# Fitting a minibinder to ADR093Wp

The binder covers a surface of ADR093Wp, from Eremothecium, where a helix lies beside hydrophobic strand residues, bordered by polar and charged loops.

Target sequence: MKDAVSTGQNDGVSILLLGLAASGKTTLLRQLQLGNVSASTVDGLPVETVAYRNVVLSSWDPSRAVDHAAFASSRHERCKALIFVVDAADRAGIDAARATLHTLLDDCALRARPLLLLANKTDLPDALPDGELCDLLGLAGGLPRPWRLQAVSAARRTGIYPGLEWLTATLESGRSGRPAQFAAARSIGAAVSD

Starting minibinder, 90 residues: SRVKRMLRKALEELFEEFAIFKEYLPDRVGIHFQIIFLKDAIDEETDGELKADYRKILGILQRAFSALENDAPPEEVERIKDELMERLSQ

Co-folded model of the target and the binder:
């Protein structure tokens, strides 16, 4: 807490890019062409950070951060948005991703922060359809915050920029006065209409 | 100021990438992040003269975003970019 208060300076727009190990979050981070990814270890927790054109992305696996509450809380309080990366082709890992995601969504410091959910590896034949992925992640009923599921493929370099376009529009407007649309068919690209 | 230097660096890099047409964030997304960054800087700034200067820069950024959003002619977008970079050099 002390160091976060003492910095007072705007070092950029803080965004968290979180996900389980092997979700592909590091590959996506590097595809933004953000210069050097700075890798460090915080008390044994691998953390990747990159600054890109006044955006600061901080990335780690929250399921490995159980004993890092002060570190995590400081980042949660400062961030503007949450990006969560899930491997859409890893059926066996979905339950762990769901648990990790909902632990984050229940955190008071992240309340009301926009969520960009990146469904990675959608180029693979075993990739789950977006609707089924939303159901398995516990999102079929929607969320009380701006959110969007965006299919991406690091291998094909597709999807991340449409996702970022939605995120920046959401962050800039806050609310346009139009309600978010909630429907069973809202698993792809239309969860928020700002 | 530090904010203006950070903005100038970010925008120079963004505009340089246009010139070489390599893979990068779309112009609209890049400008939008700078708008968000500058709005935060305005909210935190206590010096009235800097605040006013930042608001003028914000207005130019918002015109750039609107021009890109509406597919304005490249000449119009270039004029807005030139105006922005000149102000950031002061």
């Amino acid at each position: 807490m002390k160091d976060a208060v003492s910095t007072g300076q705007n070092d950029g727009v803080s965004i968290l890019l979180l996900g389980l190990a092997a979700s592909g979050k590091t590959t996506l981070l590097r595809q933004l062409q953000l210069g050097n990814v700075s890798a460090s270890t915080v008390d044994g927790l691998p953390v990747e950070t990159v600054a890109y054109r006044n955006v600061v992305l901080s990335s780690w696996d929250p399921s490995r951060a159980v004993d890092h509450a002060a570190f995590a809380s400081s980042r949660h309080e400062r961030c503007k948005a949450l990006i969560f990366v899930v491997d859409a082709a890893d059926r066996a890992g979905i339950d762990a991703a769901r648990a990790t995601l909902h632990t984050l969504l229940d955190d008071c410091a992240l309340r009301a922060r926009p969520l960009l959910l990146l469904a990675n590896k959608t180029d693979l034949p075993d990739a789950l359809p977006d609707g089924e992925l939303c159901d398995l992640l516990g999102l079929a009923g929607g969320l009380p915050r701006p959110w969007r599921l965006q299919a991406v493929s690091a291998a094909r370099r597709t999807g991340i920029y449409p996702g970022l376009e939605w995120l920046t529009a959401t962050l800039e407007s806050g609310r346009s006065g139009r309600p978010a649309q909630f429907a069973a068919a809202r698993s792809i690209g239309a969860a928020v209409s700002d | 100021s530090r904010v203006k230097r950070m903005l100038r660096k970010a925008l120079e890099e963004l505009f340089e990438e246009f010139a070489i047409f390599k893979e990068y964030l779309p112009d609209r997304v890049g400008i939008h992040f700078q708008i968000i960054f500058l709005k935060d800087a305005i909210d935190e700034e206590t010096d009235g003269e800097l605040k006013a200067d930042y608001r003028k820069i914000l207005g130019i950024l918002q015109r750039a975003f609107s021009a890109l959003e509406n597919d304005a002619p490249p000449e119009e977008v270039e004029r807005i970019k030139d105006e922005l970079m000149e102000r950031l050099s002061q």

All structures and binding outcomes here are computational estimates, and none has been measured. Each step makes replacements in the current lead, the best binder so far, beginning with the starting design.

## Step 1

Problem: What does p.Ala10Asp do in the binder's first helix?

Solution: It scores far below the current lead. Ala10 rests against target Arg53, so an acid might seem suitable, but no reliable complex is predicted. Aspartate may be too large or too costly to bury here.

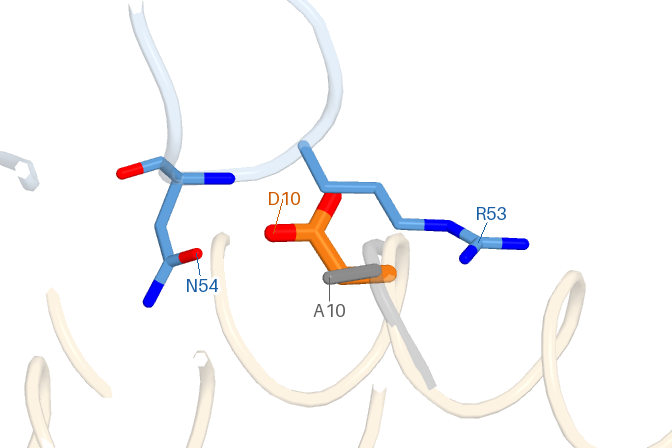
p.Ala10Asp near target Arg53 and Asn54, with the old side chain gray, the new one orange and target residues blue. Throughout, dashed lines are the polar contacts of just the one model drawn; a bond that most other predictions lack is treated as absent in the text.

## Step 2

Problem: How does p.Phe33His fare in the second helix?

Solution: The variant falls far below the current lead. Phe33 nestles against target Ile15, Val55 and Thr168, whereas histidine leaves the binder's placement uncertain. This largely hydrophobic patch probably disfavors a polar ring.

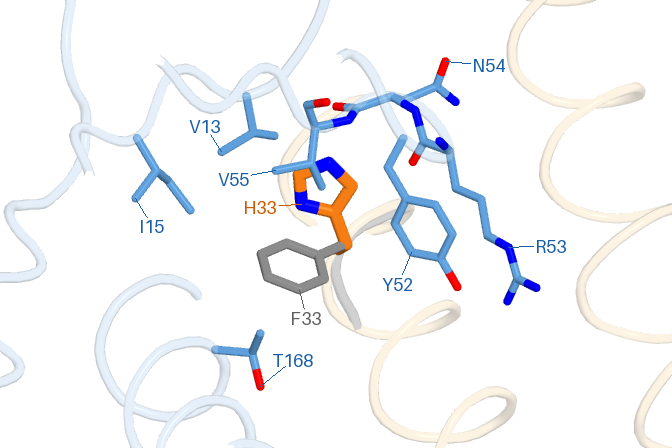
p.Phe33His overlaid on the earlier pose, near target Ile15, Val55 and Thr168.

## Step 3

Problem: What follows from p.Leu25Met, early in the second helix?

Solution: It scores about level, and the current lead stays. Leu25 lies against target Tyr161, while methionine only grazes target Arg53, suggesting that this tyrosine contact is dispensable.

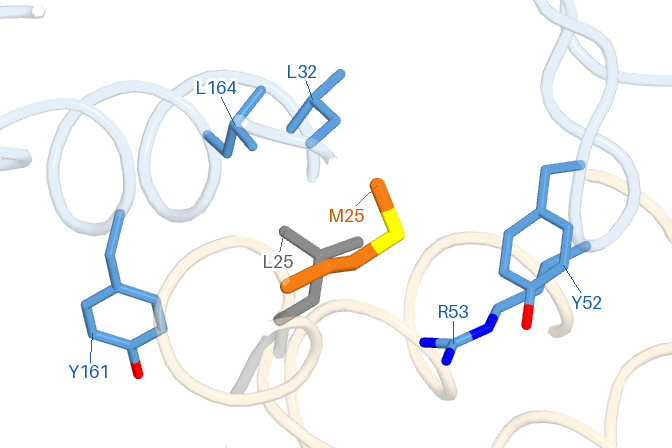
p.Leu25Met near target Arg53 and Tyr161.

## Step 4

Problem: Where does p.Ile35Tyr leave the design?

Solution: Far below the current lead. Ile35, in the second helix, touches target Glu172, and the variant has no dependable docking arrangement. The ring's bulk may be responsible.

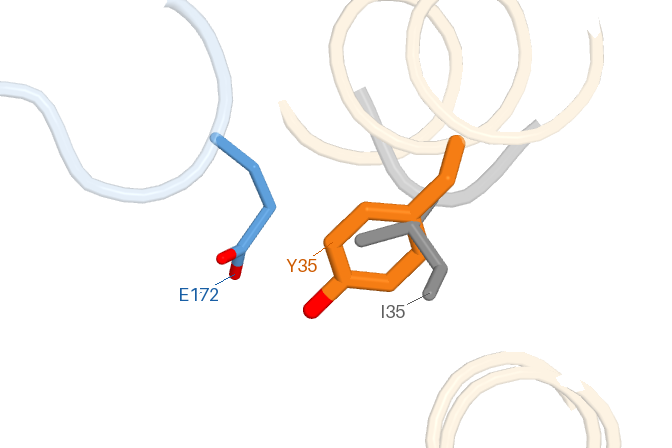
p.Ile35Tyr overlaid on the earlier pose, beside target Glu172.

## Step 5

Problem: What happens with p.Phe33His + p.Phe37Val?

Solution: The pair scores far below the current lead. Phe37 covers target loop residues Asn10, Gly12 and Asn54, and no convincing complex emerges without the two phenylalanines. His33 alone has a similar effect, so valine's share is unknown.

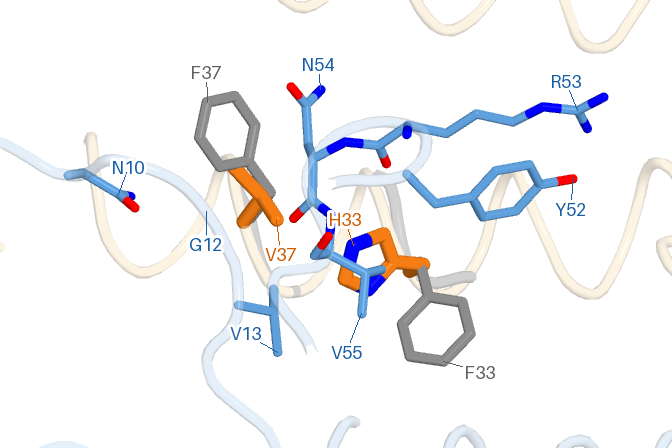
p.Phe33His + p.Phe37Val overlaid on the earlier pose, near target Asn10, Gly12, Asn54 and Val55.

## Step 6

Problem: How does p.Met6Val + p.His32Phe + p.Phe33Tyr compare?

Solution: It lands far below the current lead, with its placement unresolved. Met6 normally touches target Asp11, and His32 makes a hydrogen bond to target Thr168 that phenylalanine's side chain cannot. Tyr33 may also bury a hydroxyl, but these effects cannot be separated.

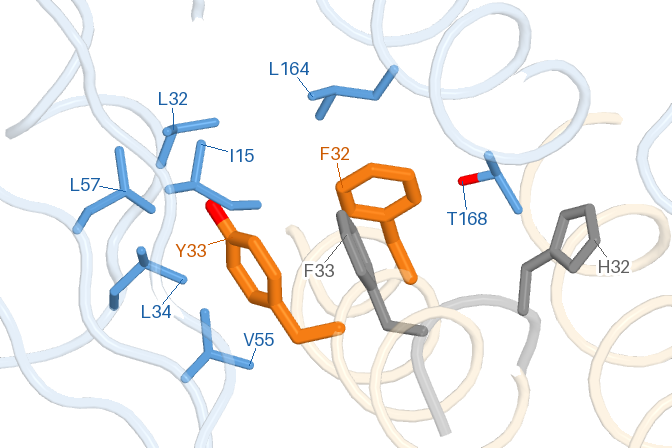
p.His32Phe + p.Phe33Tyr near target Ile15, Val55, Leu164 and Thr168.

## Step 7

Problem: What does p.Asp71Asn, in a binder loop, change?

Solution: It scores above the current lead and takes its place. Neither side chain keeps a contact with the target. Elsewhere, binder Val29 gains target Leu164 and binder Ile35 loses target Glu172, but these shifts do not clearly explain why removing the charge helps.

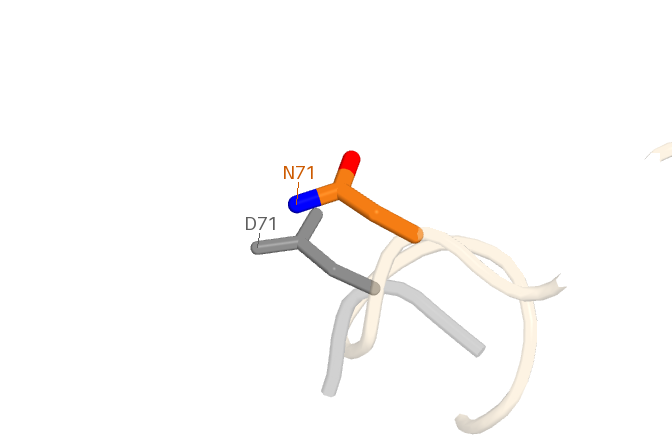
p.Asp71Asn, with no target residue close enough to draw.

## Step 8

Problem: What comes of p.Ala10Asn + p.Glu13Trp in the first helix?

Solution: The result is far below the current lead. Both new residues touch target Arg53 and form backbone hydrogen bonds with it. However, binder Arg2 and Met6 lose their hydrogen bonds to target Asn10 and Asn54, respectively, so the added bulk may displace the helix.

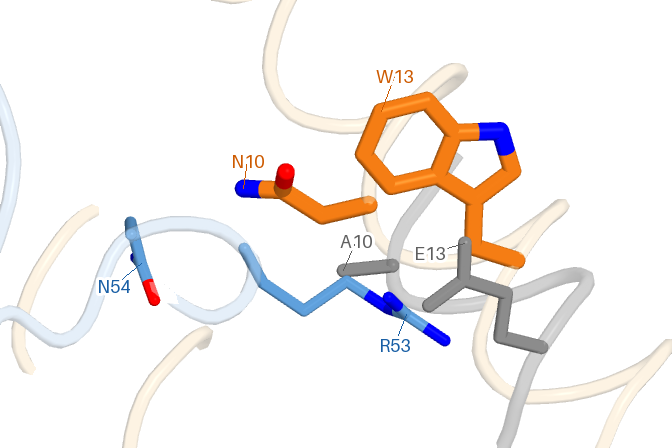
p.Ala10Asn + p.Glu13Trp beside target Arg53 and Asn54.

## Step 9

Problem: How does the design respond to p.Ile36Met in the second helix?

Solution: It drops far below the current lead. Ile36 fits among target Val13, Thr168 and Leu171, and methionine yields no trustworthy pose. Both are hydrophobic, so the longer, unbranched shape is the likely difficulty.

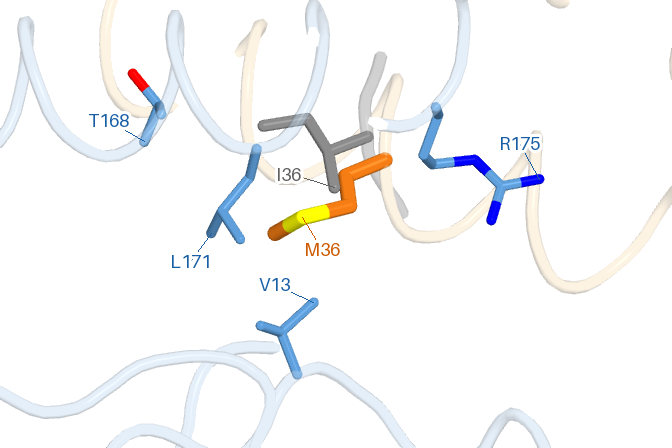
p.Ile36Met near target Val13, Thr168 and Leu171.

## Step 10

Problem: What about p.His32Arg + p.Gln34Asn in the same helix?

Solution: They score roughly even with the current lead and are not kept. Arg32 trades histidine's hydrogen bonds to target Thr168 and Glu172 for a salt bridge to that glutamate. The shorter Asn34 retains hydrogen bonds to target Asn54 and the Arg53 backbone, with less packing.

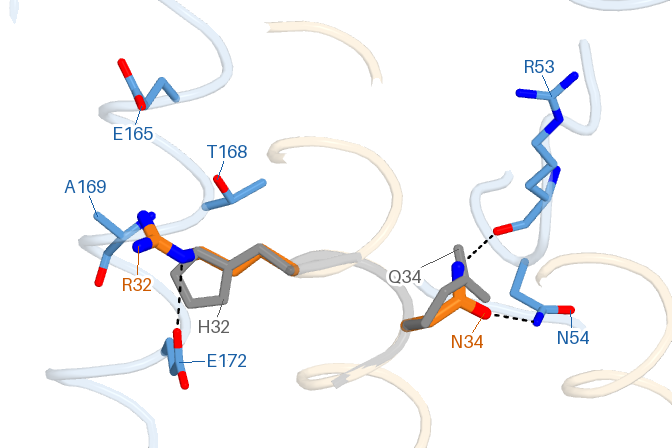
p.His32Arg + p.Gln34Asn near target Arg53, Asn54, Thr168 and Glu172.

## Step 11

Problem: How does p.His32Arg + p.Lys39Arg + p.Pro74Leu fare?

Solution: It scores above the current lead, and all three replacements carry forward. Arg32 lies along target Thr168, Ala169 and Glu172 without histidine's hydrogen bonds. Arg39 preserves lysine's salt bridge to target Glu172, though near the like charge of target Arg175. Position 74, in the binder's fourth helix, has no lasting target contact before or after. No single replacement can be credited.

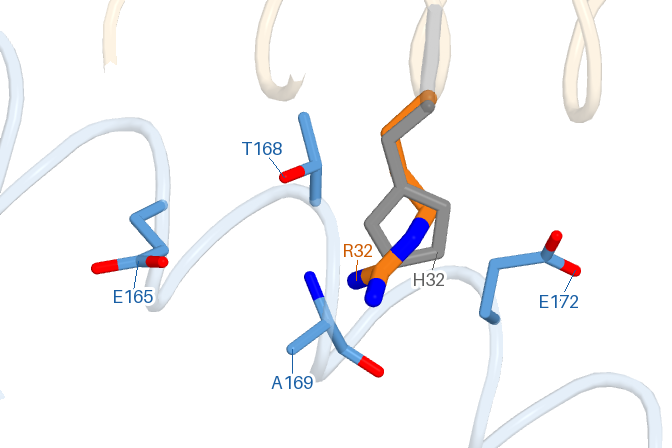
p.His32Arg near target Thr168, Ala169 and Glu172.

## Step 12

Problem: What does p.Asp40Ile + p.Asp43Trp do further along the second helix?

Solution: This pair scores below the current lead. Both aspartates form salt bridges with target Arg175, and Asp40 also with target Lys80. Their replacements reach target Val13 and Leu171, among others, in a different pose. The new hydrophobic packing apparently does not repay the lost charge pairs.

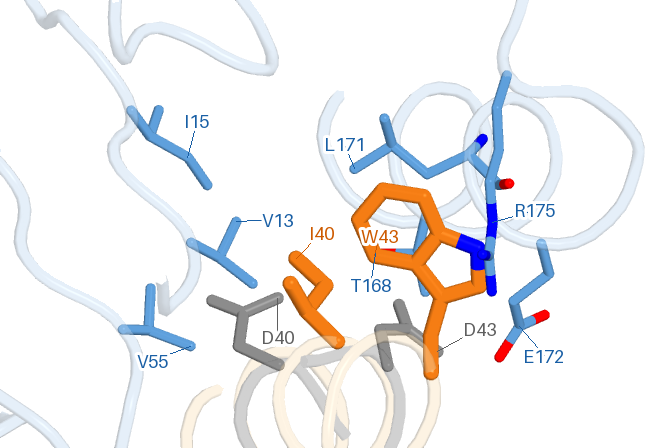
p.Asp40Ile + p.Asp43Trp near target Val13, Leu171 and Arg175, with the old binder overlaid on the new pose.

## Step 13

Problem: Where does p.Asp27Ala + p.Gln34Asn place the design?

Solution: Above the current lead, which it succeeds. Binder position 27, in the second helix, has no persistent target contact either way, and Asn34 keeps glutamine's hydrogen bonds to target Arg53 and Asn54. Alanine may favor the helix, but the contacts leave the gain unexplained.

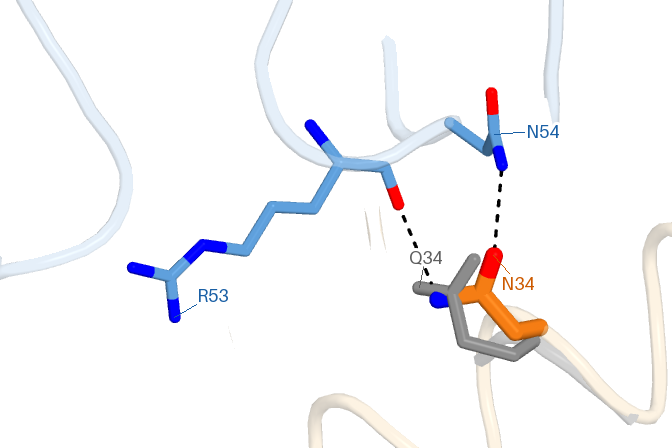
p.Gln34Asn beside target Arg53 and Asn54.

## Step 14

Problem: What results from p.Met6Arg + p.Phe33Asp + p.Asp40Tyr?

Solution: The trio scores far below the current lead, without a reliably placed binder. It removes the methionine lying against target Asp11 and Asn54, and the acid paired with target Lys80 and Arg175. It also puts a charge where Phe33 meets the target's hydrophobic strands. Any of these could contribute.

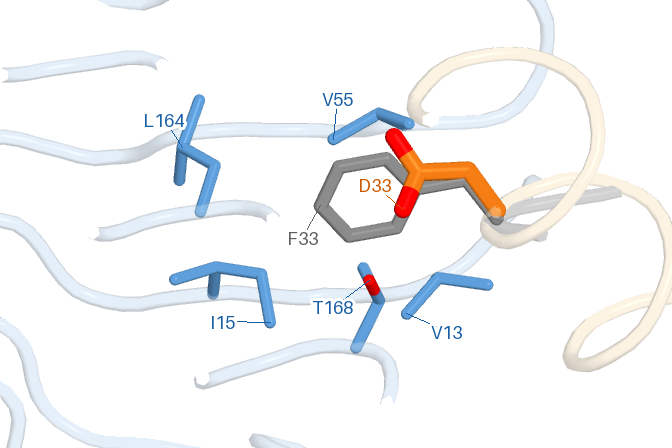
p.Phe33Asp overlaid on the earlier pose, near target Val13, Ile15 and Val55.

## Step 15

Problem: How does p.Ala10Glu + p.Val29Phe + p.Phe37Leu turn out?

Solution: It ends far below the current lead. Glu10 and Phe29 keep their predecessors' partners, while Leu37 exchanges target Asn10 for Val13. Binder Arg2 and Met6 lose hydrogen bonds as in step 8, again suggesting a disturbed first helix, though the cause is not isolated.

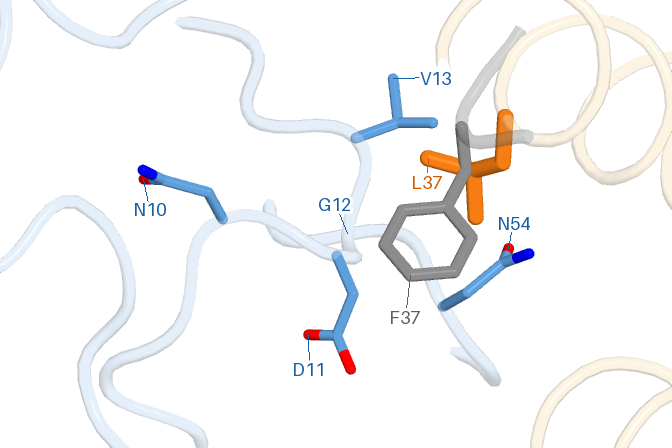
p.Phe37Leu near target Asn10, Gly12, Val13 and Asn54.

## Step 16

Problem: What is the effect of p.Glu13Leu + p.Glu23Asp + p.Leu25Ile?

Solution: The variant scores below the current lead. Leu13 loses a backbone hydrogen bond with target Arg53. Ile25 merely brushes target Tyr161 and Glu165, where leucine rests against both and Pro162. Binder loop position 23 still makes no steady contact, so the other two are the likelier causes.

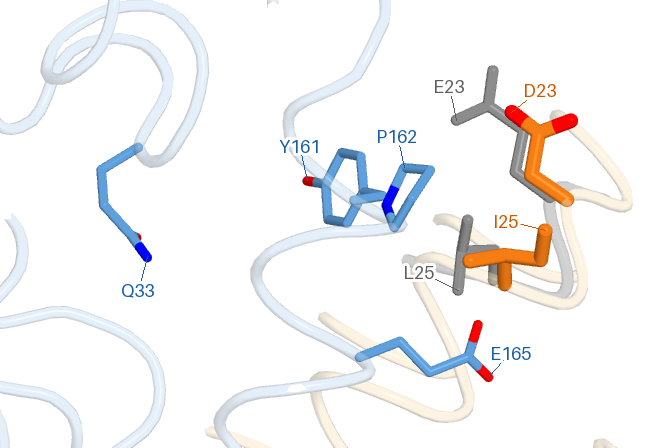
p.Glu23Asp + p.Leu25Ile with target Tyr161, Pro162 and Glu165.

## Step 17

Problem: What happens with p.Ile36Thr?

Solution: It scores about the same, so the current lead keeps isoleucine. Thr36 retains target Val13 but loses Thr168 and Leu171. Threonine, unlike methionine, is short and beta-branched, suggesting that compact shape matters more here than hydrophobicity.

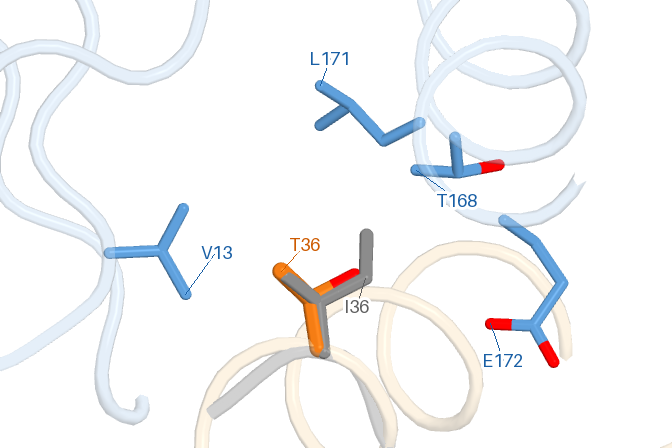
p.Ile36Thr near target Val13, Thr168 and Leu171.

## What the target wants

The best design, p.Asp27Ala + p.His32Arg + p.Gln34Asn + p.Lys39Arg + p.Asp71Asn + p.Pro74Leu, scores far above the start and has a confidently predicted interface.

Final sequence: SRVKRMLRKALEELFEEFAIFKEYLPARVGIRFNIIFLRDAIDEETDGELKADYRKILGILQRAFSALENNAPLEEVERIKDELMERLSQ

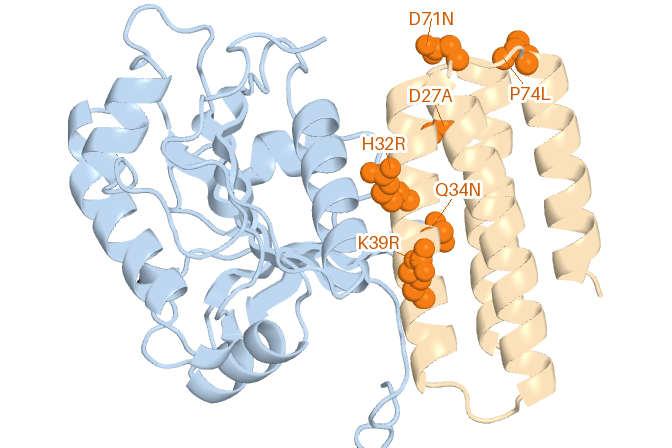
The final complex, with the target pale blue, the binder pale orange and side chains that differ from the start as orange spheres.

The predictions favor a second helix that presents Phe33 to the target's hydrophobic strands, with a compact, branched residue at binder position 36. Phe37 covers the neighboring target loops, although it is never changed alone.

Around this center they favor complementary polar groups. Binder Arg28 and Arg39 pair with target Glu165 and Glu172, while binder Glu17, Asp40 and Asp43 meet target Arg53, Lys80 and Arg175. An amide at binder position 34 hydrogen-bonds to the target's Arg53 and Asn54 loop. In the first helix, a small Ala10 appears to suit the bonds made by binder Arg2 and Met6.

The predictions argue against polar residues at binder position 33, tyrosine at 35, methionine at 36, larger polar side chains at 10, and making both acids at 40 and 43 hydrophobic.